Tuning a nanobody against a glutaredoxin domain-containing protein

The target, a glutaredoxin domain-containing protein from the Terrabacteria group: MSMFSTLSPYGRLSAPPVVPVVVYGRRWCGLTQMVRRYLDRNGIPYEYVDLDAHPEARSRLAWMTGGRVYNPVVYVGGEVLVQPTIGELQWALSRSGQR

The starting nanobody: QVQLVESGGGLVQPGGSLRLSCAASGFTDPDEILNGIGWFRQAPGQGLEAVAAIRAIDGRTYYADSVKGRFTISRDNSKNTLYLQMNSLRAEDTAVYYCAALFRYRSSPRLFRIYWGQGTLVTVSS

In silico complex, binder last:
Amino acid sequence: MSMFSTLSPYGRLSAPPVVPVVVYGRRWCGLTQMVRRYLDRNGIPYEYVDLDAHPEARSRLAWMTGGRVYNPVVYVGGEVLVQPTIGELQWALSRSGQR
Amino acid sequence: QVQLVESGGGLVQPGGSLRLSCAASGFTDPDEILNGIGWFRQAPGQGLEAVAAIRAIDGRTYYADSVKGRFTISRDNSKNTLYLQMNSLRAEDTAVYYCAALFRYRSSPRLFRIYWGQGTLVTVSS
Repeated sequence: MSMFSTLSPYGRLSAPPVVPVVVYGRRWCGLTQMVRRYLDRNGIPYEYVDLDAHPEARSRLAWMTGGRVYNPVVYVGGEVLVQPTIGELQWALSRSGQR
Repeated sequence: QVQLVESGGGLVQPGGSLRLSCAASGFTDPDEILNGIGWFRQAPGQGLEAVAAIRAIDGRTYYADSVKGRFTISRDNSKNTLYLQMNSLRAEDTAVYYCAALFRYRSSPRLFRIYWGQGTLVTVSS
């Protein structure tokens, strides 16, 4: 089992786990990497799901976005962002990170 | 604020049946338009899997291949309740099951809001 899969676990304790920032996207998608770079530069922890390595996640994304699979889709504290601008990403982060 | 409360989980033997319920309330934000509602599950040590869902616009259903023919999703709009009938249960169906509702923002069509229930544990064991 890879160390990567153990680096993003959430505990099953007395409360629901805190849902992290999750970035779904293909590795070779420029917009996906722009989002990841922004998160990295700002020290924001996130899980990355490579859609080429995890094709089963495409079904989840299709449901979450109303039927189409886009790159990237970013999950932030209950917000689901489809191909967000940096401004939209900042908005969603401020809602989740400051609460 | 939208709240989802699951019930109906428990311990059941292989081949058995359970019916999960999800009571929904708190639909007060006019900018949030229901887009879909469904069931997800997370088995120990695994990621979140979409199990079944209903699209709000036309009622079309989705099922994961692993549950087709065994699970049935249904909805009672008059009671704001979502159901998952689970038949012919197997050990691999053991998981925490979550109800989830996806809303789209009328004002920002690229943004969605998802609400989760607290989860209900289903254990399938001899």

The site combines a target helix bearing Trp63, Met64 and Thr65 with a strand from Glu79 to Val82, which pairs with the backbone of the binder's CDR3 loop. Numbering is sequential along each chain, not an antibody scheme. All structures and binding effects here are computed, not measured.

Trial 1. Do asparagine 35 to isoleucine, alanine 53 to phenylalanine and leucine 111 to arginine compromise predicted binding?

Result: No, they improve it, and this becomes the current lead. In CDR3, Arg111 still rests against target Leu81 and Trp91 and adds a salt bridge to Glu79. CDR2's Phe53 keeps contact with target Trp63, and CDR1's Ile35 stays peripheral. The bridge plausibly helps, but no mutation is isolated.

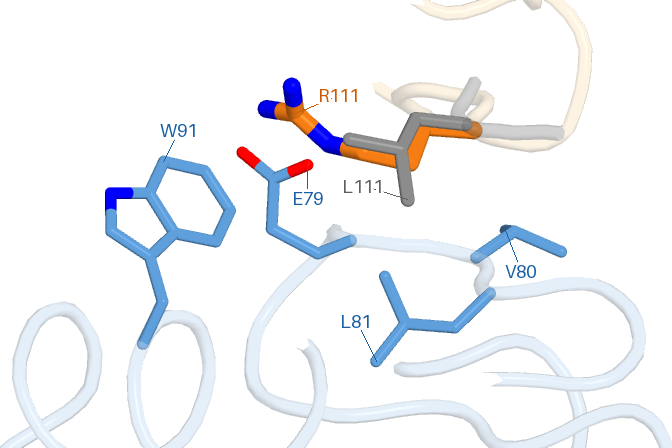
Leucine 111 to arginine, old side chain gray and new orange, with target Glu79, Leu81 and Trp91 in blue. Dashes in these pictures mark polar contacts in a single prediction; only those that persist from model to model count as bonds in the text.

Trial 2. What is the predicted effect of leucine 102 to asparagine and phenylalanine 112 to tyrosine?

Result: Positive, and both are kept. These CDR3 side chains previously offered only packing. Now Asn102 hydrogen-bonds to the target backbone at Trp63 and Met64, and Tyr112 at Thr65, suggesting that this helix end welcomes polar partners.

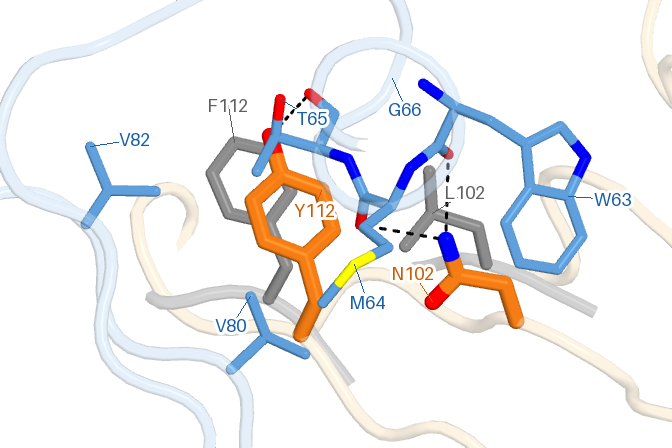
Leucine 102 to asparagine and phenylalanine 112 to tyrosine, with target Trp63, Met64 and Thr65.

Trial 3. Do tyrosine 105 to phenylalanine, arginine 113 to lysine and isoleucine 114 to phenylalanine reduce predicted affinity?

Result: Yes, sharply, so the current lead stays. CDR3 positions 105 and 113 lose their hydrogen bond and salt bridge to target Glu79, while position 114 leaves target Tyr75.

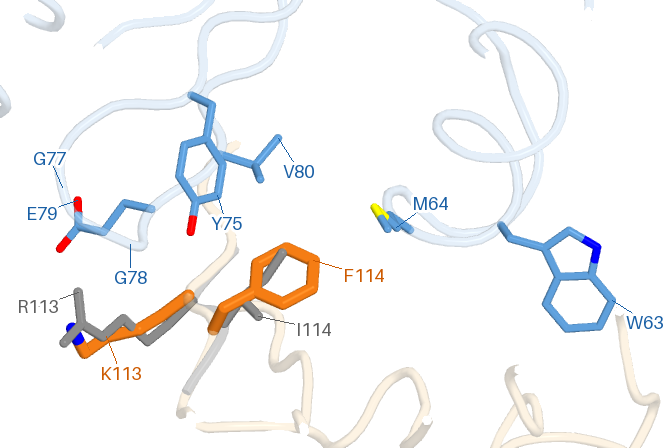
Arginine 113 to lysine and isoleucine 114 to phenylalanine, with target Tyr75 and Glu79.

Trial 4. Which way does modelled binding move with isoleucine 37 to leucine and tyrosine 105 to asparagine?

Result: Upward, and both carry forward. CDR1 position 37 still only grazes target Trp63, and Asn105 gives up target Glu79. Binder Phe53 now reaches target Arg60, but the contacts do not clearly explain the gain.

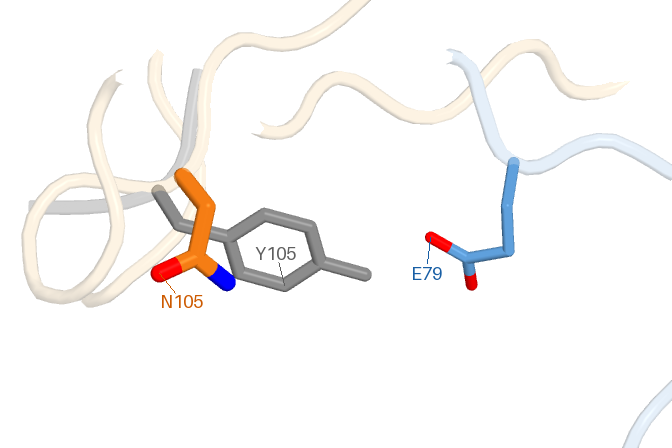
Tyrosine 105 to asparagine, with target Glu79.

Trial 5. How does the binder fare with asparagine 102 to lysine and arginine 110 to leucine?

Result: It is predicted to fall far below the current lead, with no reliable pose. Lysine may be too long to replace Asn102's hydrogen bonds, and leucine cannot reproduce the salt bridge from CDR3's Arg110 to target Glu88.

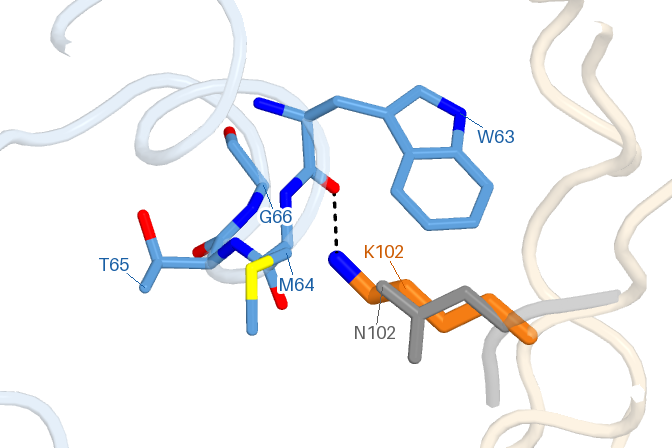
Asparagine 102 to lysine, with target Trp63 and Met64.

Trial 6. Are isoleucine 35 to leucine, arginine 110 to lysine and tyrosine 112 to arginine expected to harm binding?

Result: Yes, severely. Leu35 remains peripheral and Lys110 keeps the bridge to target Glu88, but the binder shifts. Target Val82 loses a hydrogen bond from position 110 and packing from position 112, where a ring probably suits it better.

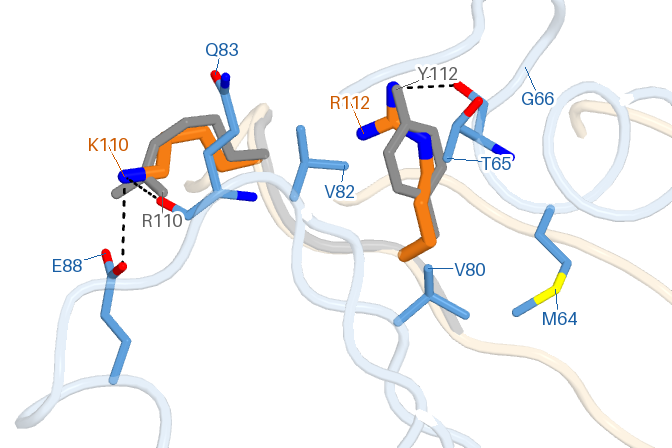
Arginine 110 to lysine and tyrosine 112 to arginine, with target Val82 and Glu88.

Trial 7. Do glycine 36 to phenylalanine and alanine 100 to isoleucine compromise predicted binding?

Result: Yes, they do. CDR1's Phe36 gains packing against target Trp63 and Gly66, but CDR3's Ile100 loses a faint contact with target Trp63. The added bulk may be what displaces the binder.

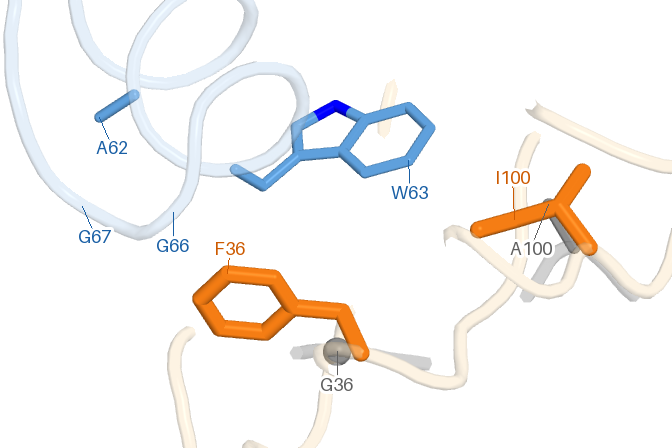
Glycine 36 to phenylalanine and alanine 100 to isoleucine, with target Trp63 and Gly66.

Trial 8. What is the computed effect of leucine 37 to proline and isoleucine 114 to arginine?

Result: Strongly negative, leaving the pose uncertain. Ile114 sits among target Met64, Tyr75 and Val80, a hydrophobic patch probably unsuited to a charge. Proline may also distort the binder's backbone.

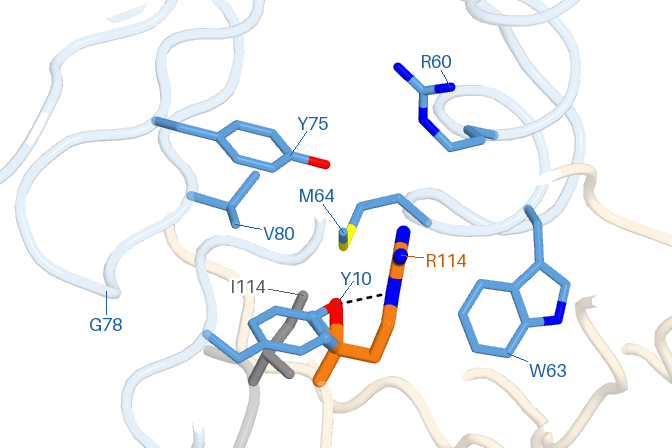
Isoleucine 114 to arginine, with target Met64, Tyr75 and Val80.

Trial 9. Do arginine 110 to lysine and arginine 111 to glutamine reduce predicted affinity?

Result: Yes, they reduce it. The salt bridges to target Glu88 and Glu79 disappear, as does packing on Trp91. Neutral, shorter glutamine seems to lack arginine's combination of charge and reach.

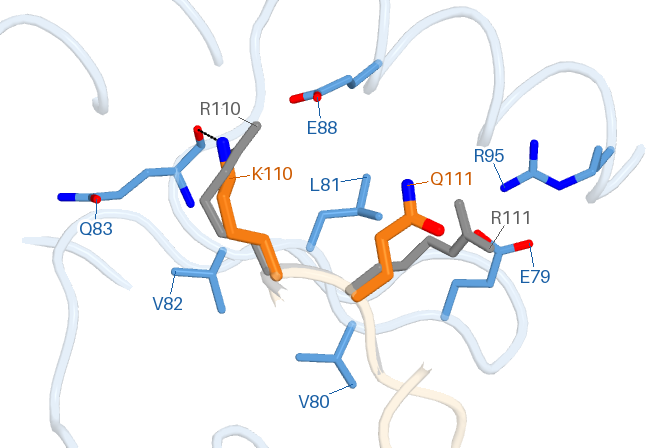
Arginine 110 to lysine and arginine 111 to glutamine, with target Glu79 and Glu88.

Trial 10. Which way does modelled binding move with asparagine 102 to arginine, serine 107 to aspartate and isoleucine 114 to valine?

Result: Steeply downward, and no dependable complex emerges. CDR3's Ser107 has no lasting contact to lose. Arg102 may crowd the target helix, and Val114 may underfill the hydrophobic patch.

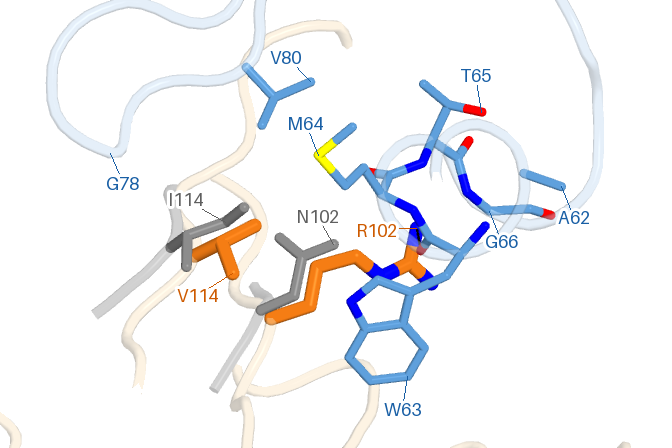
Asparagine 102 to arginine and isoleucine 114 to valine, with target Trp63, Met64 and Val80.

Trial 11. How does the binder fare with glycine 36 to arginine and tyrosine 112 to alanine?

Result: It is predicted to underperform badly and cannot be placed with confidence. Alanine removes the ring covering target Thr65, Val80 and Val82, while arginine may not fit beside Trp63.

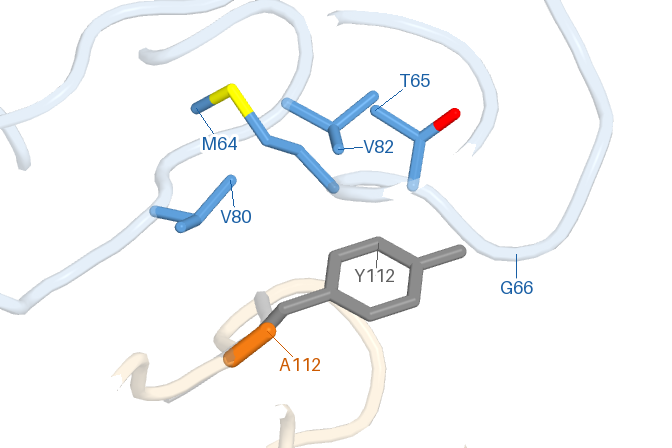
Tyrosine 112 to alanine, with target Thr65, Val80 and Val82.

Trial 12. Are leucine 37 to tryptophan and arginine 113 to glutamine expected to harm binding?

Result: Yes, greatly. Uncharged Gln113 loses the salt bridge to target Glu79, and its hydrogen bond moves from target Gly77 to Gly78. Trp37 finds no stable contact, and the binder repositions.

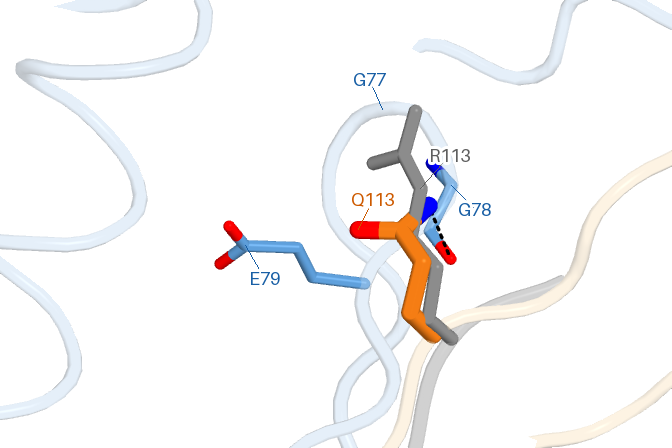
Arginine 113 to glutamine, with target Gly77, Gly78 and Glu79.

Trial 13. Do phenylalanine 53 to leucine and arginine 110 to valine compromise predicted binding?

Result: Yes, heavily. Leu53 still meets target Arg60 and Trp63, but Val110 loses the bonds to target Val82, Gln83 and Glu88 as the pose changes. This suggests Arg110 anchors one end of the paired strands.

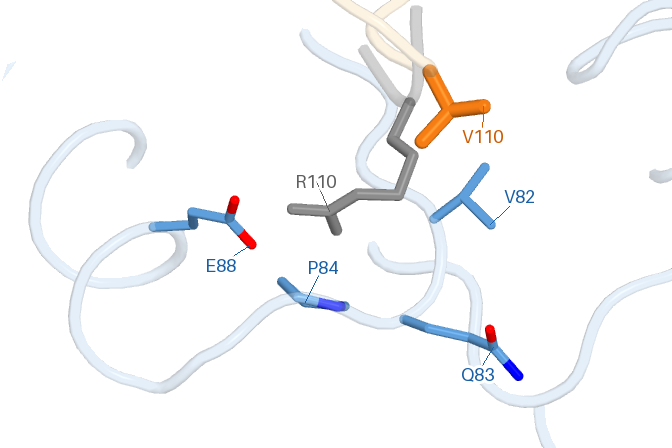
Arginine 110 to valine, with target Val82, Gln83 and Glu88.

Trial 14. What is the predicted effect of leucine 37 to tyrosine and asparagine 102 to proline?

Result: Strongly negative. Pro102 touches target Met64 but cannot donate asparagine's hydrogen bonds. Tyr37 loses the light contact with target Trp63, and the binder settles differently.

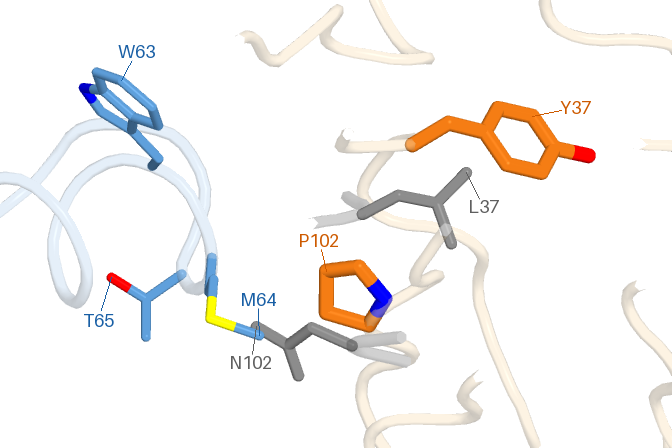
Leucine 37 to tyrosine and asparagine 102 to proline, with target Trp63 and Met64.

Trial 15. Do isoleucine 35 to glutamine and tyrosine 112 to phenylalanine reduce predicted affinity?

Result: No, it stays about level, and the current lead is retained. Gln35 remains peripheral. Phe112 loses the hydrogen bond to target Thr65 but preserves the packing, so the ring probably matters more than the hydroxyl.

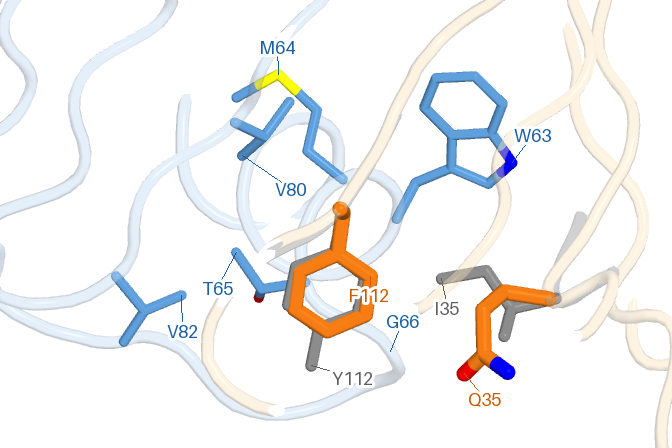
Isoleucine 35 to glutamine and tyrosine 112 to phenylalanine, with target Thr65, Gly66 and Val82.

Trial 16. Which way does modelled binding move with isoleucine 54 to phenylalanine, asparagine 102 to tryptophan and arginine 111 to valine?

Result: Far downward. In a shifted pose, Trp102 lacks the hydrogen bonds to the target helix, Val111 loses target Glu79 and Trp91, and CDR2's Phe54 no longer brushes target Trp63. Hydrophobic groups seem poor substitutes for these polar links.

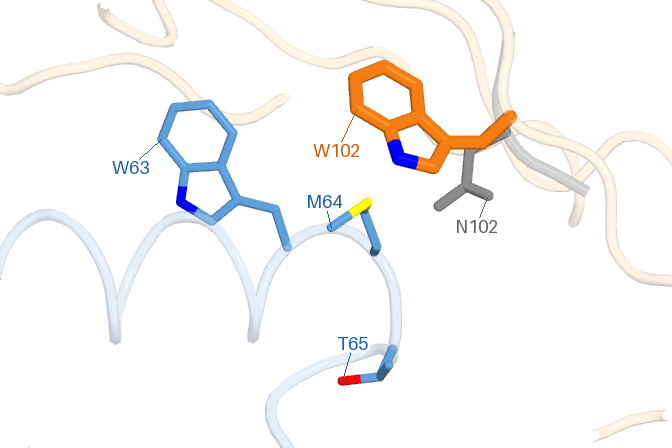
Asparagine 102 to tryptophan, with target Trp63 and Met64.

Trial 17. How does the binder fare with glycine 36 to valine and leucine 37 to phenylalanine?

Result: It is predicted to do far worse. Neither larger residue gains a firm contact, and the binder moves, losing packing on target Pro17 and Arg60. Bulk here may disturb how it sits.

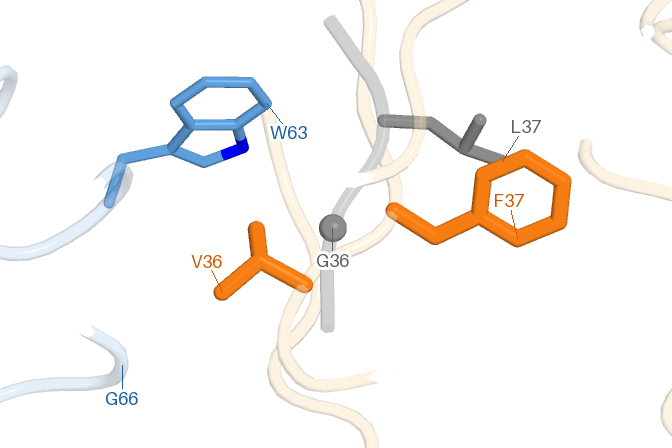
Glycine 36 to valine and leucine 37 to phenylalanine, with target Trp63 and Gly66.

Trial 18. Are tyrosine 112 to tryptophan and arginine 113 to serine expected to harm binding?

Result: Yes, severely, with no trustworthy pose. Tryptophan may be too large for the space by target Thr65 and Val82, and serine cannot form the salt bridge to target Glu79.

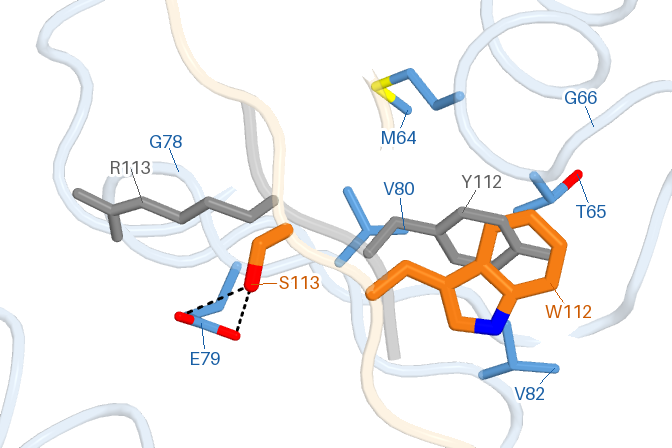
Tyrosine 112 to tryptophan and arginine 113 to serine, with target Thr65, Glu79 and Val82.

The best design combines the mutations of trials 1, 2 and 4. It is predicted to be far better than the start, with a confidently modelled interface.

Its sequence: QVQLVESGGGLVQPGGSLRLSCAASGFTDPDEILIGLGWFRQAPGQGLEAVAFIRAIDGRTYYADSVKGRFTISRDNSKNTLYLQMNSLRAEDTAVYYCAANFRNRSSPRRYRIYWGQGTLVTVSS

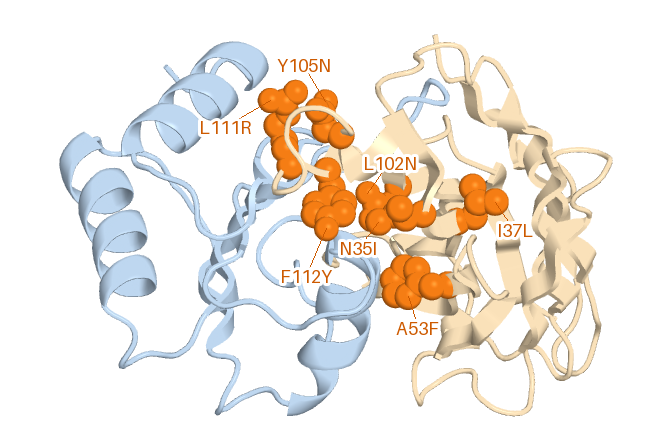
The final complex, target pale blue and binder pale orange, with side chains that differ from the start as orange spheres.

The predictions favor a CDR3 that pairs with the target strand through the backbones of binder positions 110, 112 and 114. They favor arginines at 110, 111 and 113 to meet target Glu88 and Glu79, tyrosine or phenylalanine at 112, and isoleucine at 114 for the hydrophobic patch. At binder position 102, they prefer asparagine, a compact hydrogen-bond donor to the target helix.

Designs fare worse when they add bulk at binder positions 36 and 37, put long side chains or proline at 102, or replace the arginines, Ile114 or the single ring at 112. Because every trial combines mutations, each of these preferences remains an inference.